# Nanobody variants against bacterial gluconokinase

Target, bacterial gluconokinase: MTPDPAHPIVILMGVSGAGKTTVGRALAERTGWAFIDADDVHPPENVAKMARGEPLTDADREPWLRALAALIDAHRARGGALVLACSALRARYRDLLRRPEVRFVFLEGDRETIRERLEARTGHYMKAGLLKSQFEALERPRHALVLDVRRSVPELVEAVVRYLENQPEDR

Starting nanobody, numbered sequentially along the chain: QVQLQESGGGLVQPGGSLRLSCAASGSTSSISYWGWYRQPPGKQREWVATIFSGGSINYADSVKGRFAISRDNAKNTVYLQMNDLKPEDTAVYYCNALVGPKLSWGQGTQVTVSS

The predicted pose of the binder on its target:
């Protein structure tokens, strides 16, 4: 029996309201893997800016993305397998995080489905501009498992588990 | 540069408790993340717990309910309170901390749970 040389990383991506954190926590519980929500990694300056309702620029995101990359590298090498919830809407953000052990899972939903879920969660209308800007920023990934957000959380988790186990025949 | 030093390890009987500390020195003004990891004998290092500057905390399932991570920002120190220790918790325990885009690791402290 040969020990594994490196630890897998799953990045759950998608717009706000797609269920990244909910599915991510459930997946981590199912697998025993670490869970990190990328929003927890923002420097205080970004947190303050988001609290004021100001959109982040690419310059604001640079140190955040580098911090995420450092966490990915620590986990793939020595920290164990990781589930990372991260919007990762732009291809260049995904390229900064990409490693051989990283697999992207895209939680996909149309604007109306996402809007309804956000409104049900908050009890208030979602600002159309904020949701619209997220969908406009989204560059659909070419190399990801794509899952429909309307599926139940258990179904989504099992789909990801099967995707991770999709290796050449073994047993 | 940030340097991390773990302390508080030792030998303890099953069911006992230990409190690990990890103190950061150097350029510590913006620690956004603290983590505890462990490496059991003959196994790969595995994640135990994390705490973020915003207060968010996560635990590995194997320690949930028994271990508690906390921090003291004034002392630039993270703690791991380990209760109801089991032989399976025997490992070298490491902390890490994220300062800006750089992740630093401590040297490790041995925890041995044995009769």
């Amino acid at each position: 029996m040969t020990p594994d040389p490196a630890h897998p990383i799953v990045i759950l991506m998608g717009v706000s309201g797609a269920g990244k954190t909910t599915v991510g926590r459930a997946l981590a519980e199912r697998t025993g893997w670490a869970f990190i929500d990328a929003d927890d990694v923002h420097p205080p300056e970004n947190v303050a800016k988001m609290a004021r309702g100001e959109p982040l620029t690419d310059a604001d995101r640079e140190p955040w993305l580098r911090a995420l990359a450092a966490l990915i590298d620590a986990h793939r090498a020595r920290g164990g397998a990781l589930v990372l919830a991260c919007s990762a809407l732009r291809a260049r953000y995904r390229d900064l995080l990409r490693r051989p052990e990283v697999r992207f899972v895209f939680l996909e939903g149309d604007r109306e489905t996402i809007r309804e879920r956000l409104e049900a969660r908050t009890g208030h209308y979602m600002k159309a501009g904020l949701l619209k800007s997220q969908f406009e920023a989204l560059e659909r990934p070419r190399h990801a498992l794509v899952l429909d957000v309307r599926r139940s959380v258990p179904e989504l988790v099992e789909a990801v588990v099967r995707y991770l186990e999709n290796q050449p025949e073994d047993r | 540069q940030v340097q991390l030093q773990e302390s508080g390890g030792g030998l303890v009987q099953p069911g006992g408790s230990l409190r690990l500390s990890c103190a950061a020195s150097g350029s510590t003004s913006s620690i956004s993340y603290w983590g505890w990891y462990r490496q059991p004998p003959g196994k790969q290092r595995e994640w135990v717990a994390t705490i973020f500057s915003g207060g968010s905390i996560n635990y590995a399932d194997s320690v949930k309910g028994r271990f508690a991570i906390s921090r003291d920002n004034a002392k630039n120190t993270v703690y791991l309170q380990m209760n109801d220790l089991k032989p399976e918790d025997t490992a070298v325990y490491y902390c890490n901390a994220l300062v800006g885009p750089k992740l630093s690791w401590g040297q490790g402290t041995q925890v041995t749970v044995s009769s």

Every structure here, and every gain, loss or tie, was estimated by computation rather than measured.

## L98I

With L98I in CDR3, the variant scored about level with the starting design. Isoleucine lay against the target's helical A67 and L71 just as leucine had, which suggests that this patch accepts either greasy side chain. Elsewhere a few contacts formed and others were lost. The starting design remained the running best.

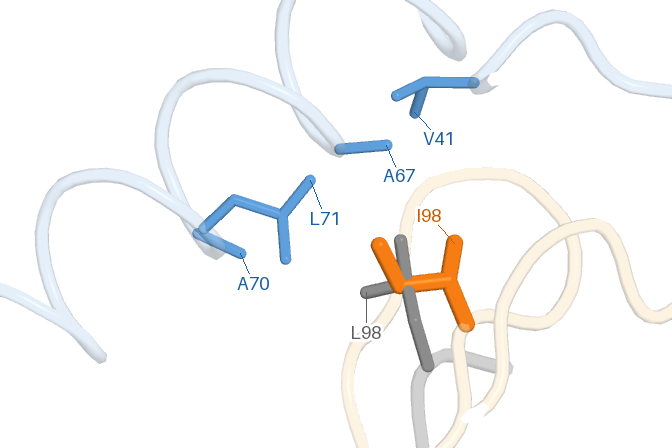
L98I beside target V41, A67, A70 and L71, with the old side chain gray, the new one orange and target residues blue. Here and below, any dashes link polar atoms that lie close in one sampled model; a bond that most other predictions lack is treated as absent in the text.

## N58G

N58G, in CDR2, made the nanobody far less likely to bind, by the model. The asparagine had hydrogen-bonded to the target's R25, and without it no reliable placement was found. Glycine has no side chain to accept that bond and also loosens the backbone, either of which could explain the loss.

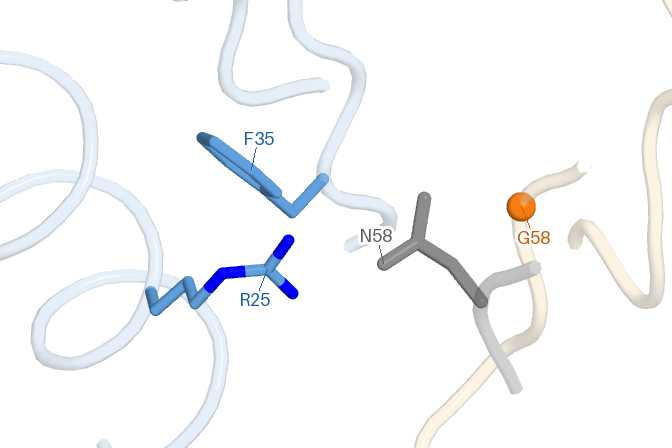
N58G with target R25 and F35.

## N58L and L103I

Pairing N58L with the CDR3 change L103I had a strongly negative predicted effect, and the binding position became uncertain. Leucine is close to asparagine in size but cannot hydrogen-bond to target R25. Isoleucine branches nearer the backbone than L103, which had rested on target A74. The two effects could not be separated.

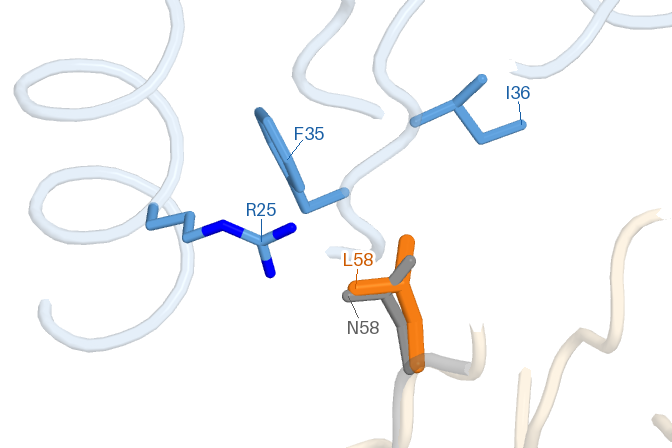
N58L, laid onto the earlier design's pose, with target R25, F35 and I36.

## Y33R

The modelled interface deteriorated sharply with Y33R in CDR1. The tyrosine had leaned on the target's L71, whereas the arginine variant had no dependable docking position. A charged group is probably a poor partner for that hydrophobic surface.

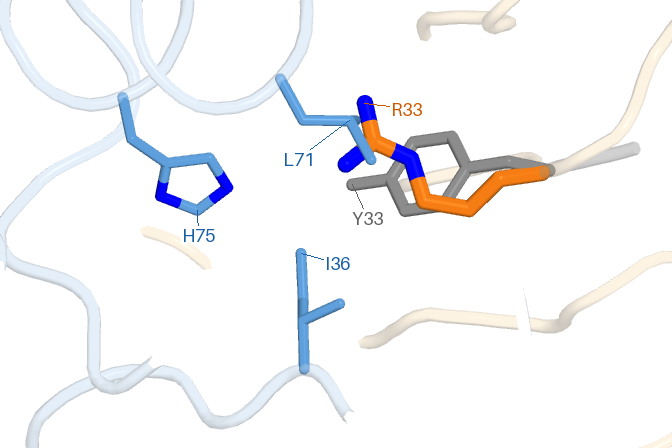
Y33R, laid onto the earlier design's pose, with target I36, L71 and H75.

## L103H

The L103H variant scored far below the running best. Leucine had given the target's A74 a nonpolar partner, and with histidine the model could not settle on a complex. A flat, polar ring may be ill suited to covering an alanine on a helix face.

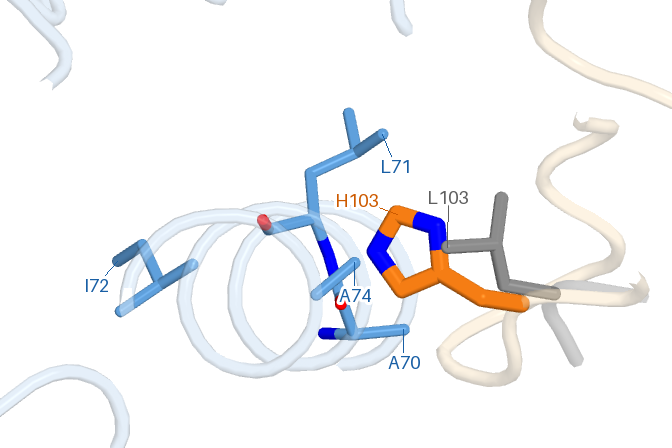
L103H, laid onto the earlier design's pose, with target A70, L71, I72 and A74.

## S56Y and P101E

Together, S56Y in CDR2 and P101E in CDR3 were markedly inferior by the score. Serine had hydrogen-bonded to target D40, and proline had touched target R66. Glutamate might have been expected to pair with that arginine, but no trustworthy arrangement emerged. The bulky tyrosine, the new charge or both could have been responsible.

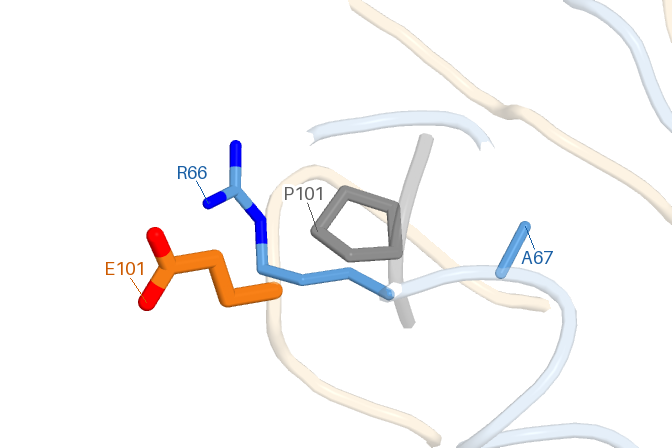
P101E with target R66 and A67.

## L103F

For L103F the predicted effect was negative, though milder than for histidine. Leucine's contact with target A74 again gave way to an uncertain placement. Phenylalanine is hydrophobic too, so side-chain shape apparently mattered here as well as greasiness.

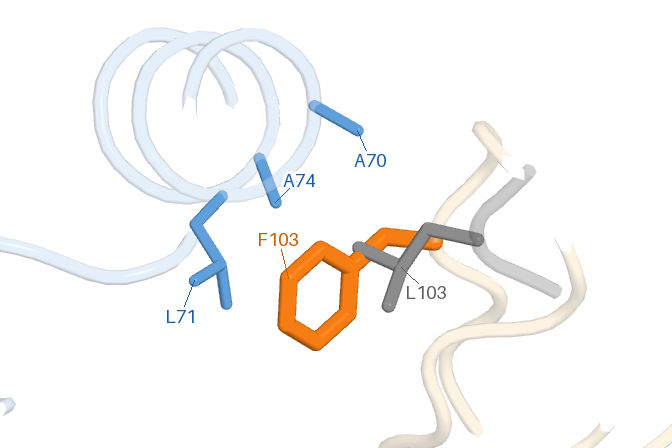
L103F with target A70, L71 and A74.

## Y33S and L98I

Combining Y33S with L98I left the nanobody much less likely to bind, by the model. Both original residues had contacted target L71, and the variant could not be docked convincingly. Since L98I alone had been neutral, suspicion fell on serine, which is probably too short and polar to cover L71.

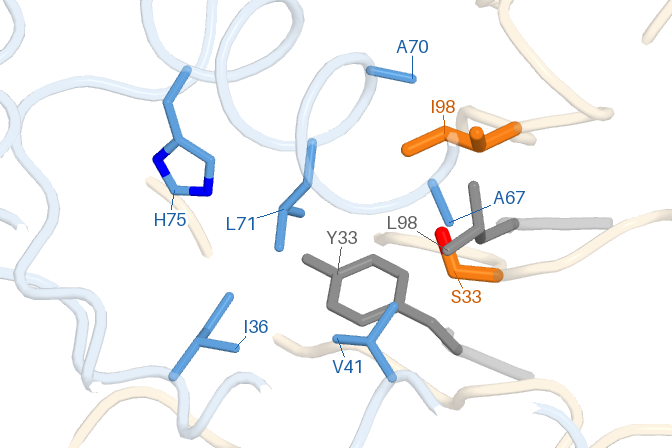
L98I and Y33S with target I36, V41, A67, A70, L71 and H75.

## S32L

With S32L in CDR1, the modelled interface improved greatly. Serine had made no consistent contact, and leucine only grazed the target's V41, too little to explain the gain by itself. The nanobody also shifted. Its Y33 gained contact with target I36 and took over the hydrogen bond to target H75 from framework Y37. Y37 left target G79 for A34, and framework Q44 lost its bond to target H7. The benefit may have come from this reseating, and the variant became the running best.

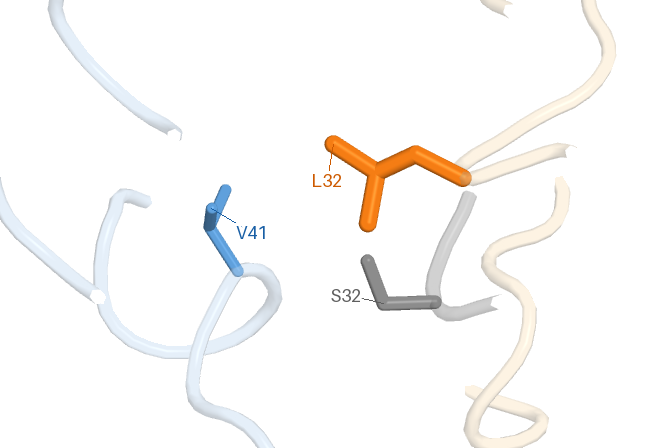
S32L with target V41.

## Y33N and N58T

Adding Y33N and N58T gave a variant that scored well below the running best, by a wide margin. Y33 had been contacting target I36, L71 and H75, while N58 bonded to R25 and rested on F35. No credible complex remained. Asparagine offers little hydrophobic surface and threonine may be too short to reach R25, so either change could have hurt.

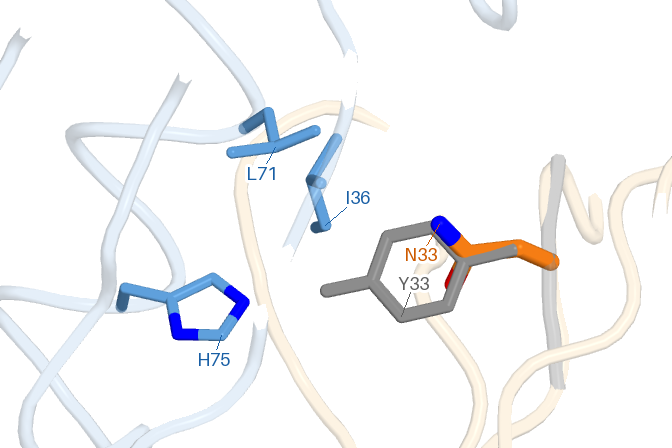
Y33N, laid onto the earlier design's pose, with target I36, L71 and H75.

## Y33L and P101A

The variant carrying Y33L and P101A was superior by the score. Leucine kept the contact with target L71 but gave up tyrosine's contact with I36 and its bond to H75. Alanine settled against target R66, whereas proline had by then only brushed A70 and A74. The nanobody moved again: its Y37 regained target H75 and G79 and left A34, while its E46 and W47 lost touch with target G32.

Neither change could be credited alone, but the result suggested that position 33 needed hydrophobic bulk more than an aromatic ring. Both changes joined S32L in the running best.

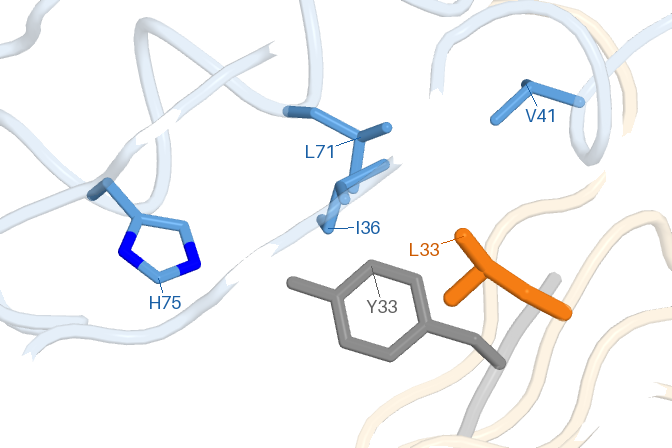
Y33L with target I36, V41, L71 and H75.

## L103P

L103P caused a steep deterioration of the modelled interface. Leucine was now spanning target L71 and A74, and the proline variant had no well-defined placement. Proline reaches less far and constrains the backbone, so it may have both uncovered the helix and distorted CDR3.

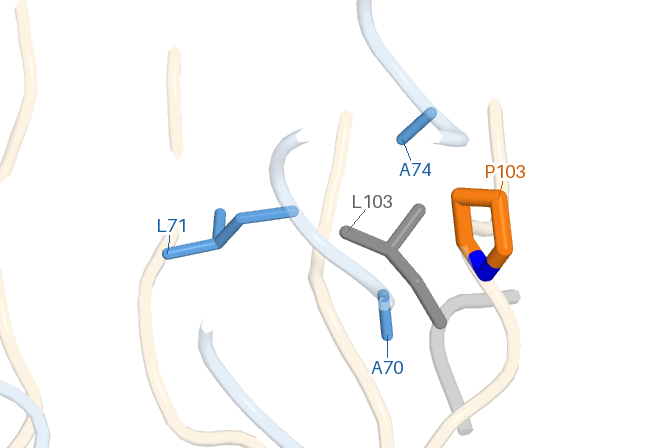
L103P with target A70, L71 and A74.

## N58I and K102E

The predicted effect of N58I with the CDR3 change K102E was heavily negative. Asparagine had hydrogen-bonded to target R25 and the backbone of F35, whereas isoleucine merely lay against I36. Lysine had skimmed target A70, and glutamate found no lasting partner. The nanobody shifted, and its Y37 lost target H75. The missing bonds at 58 fit the earlier losses there, although the charge reversal may have contributed.

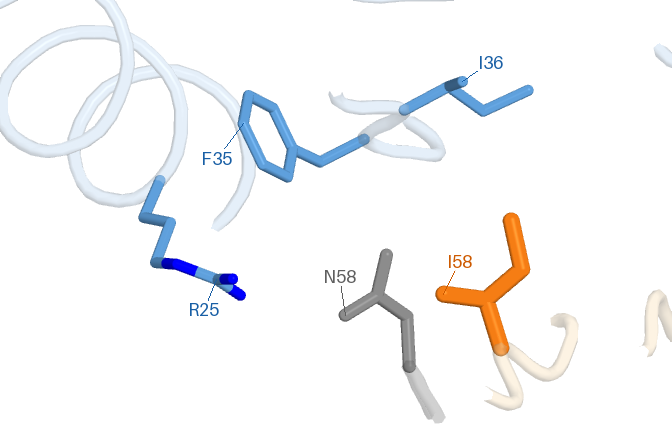
N58I with target R25, F35 and I36.

## S56R

S56R made the nanobody more likely to bind, by the model. Where serine had offered target D40 a hydrogen bond, arginine lay against it and formed a salt bridge. That pairing apparently outweighed the nearby positive charge of target R25. Framework D61 also came into contact with target E29. The change was carried into the running best.

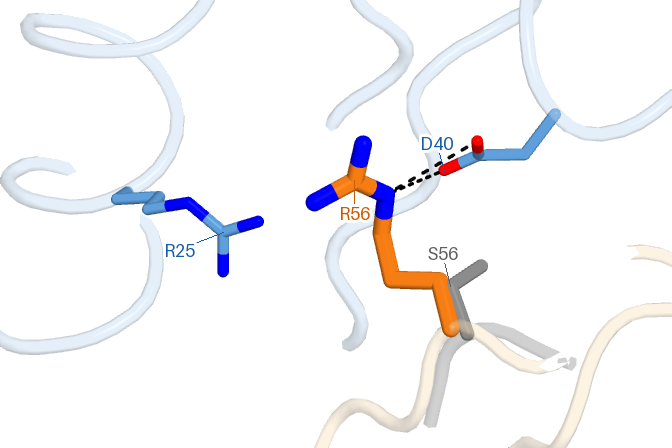
S56R with target R25 and D40.

## R56L and A101R

With R56L and A101R, the variant was far inferior by the score. Leucine could not keep the salt bridge to target D40, and arginine brought a positive charge to where alanine had touched target R66. The model found no convincing fit. Either the lost attraction or the added repulsion could account for that.

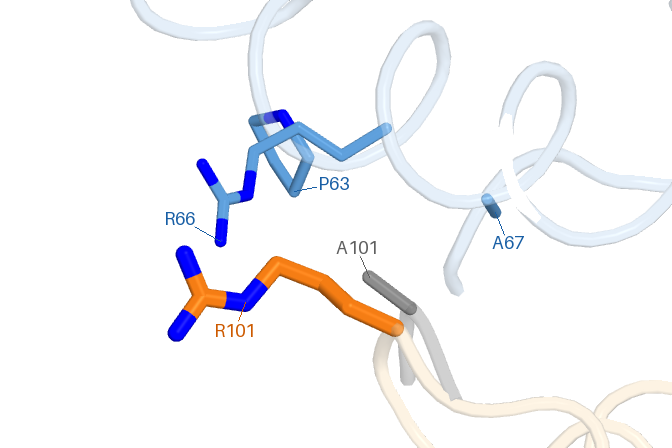
A101R, laid onto the earlier design's pose, with target P63, R66 and A67.

## The final design

The best design overall carried S32L, Y33L, S56R and P101A. It scored far above the start, and its interface was predicted with confidence.

Final sequence: QVQLQESGGGLVQPGGSLRLSCAASGSTSSILLWGWYRQPPGKQREWVATIFSGGRINYADSVKGRFAISRDNAKNTVYLQMNDLKPEDTAVYYCNALVGAKLSWGQGTQVTVSS

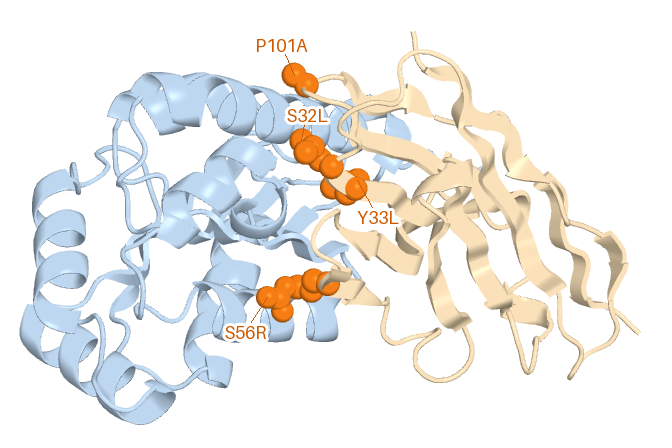
The final complex, with the target pale blue, the binder pale orange and side chains that differ from the start as orange spheres.

## What this target wants

The predictions favor hydrophobic cover for the target helix bearing A67, L71 and A74, supplied by nanobody L33, L98 and L103. Isoleucine was tolerated at 98, but every variant replacing L103 scored lower. They also favor leucine at 32, which finally rested on target P43.

In CDR2, the favored residues are arginine at 56, paired with target D40, and asparagine at 58, bonded to target R25 and the F35 backbone. F52 on target I36, D40 and V41, framework Y37 on H75, and framework W47 on W33 and A34 also carried the modelled interface, but were never varied.

The predictions argue against charged or small polar residues at 33, rings at 103 and any loss of N58. At 101, beside target R66, a small neutral residue looks safest, although charged ones were tried only alongside other changes.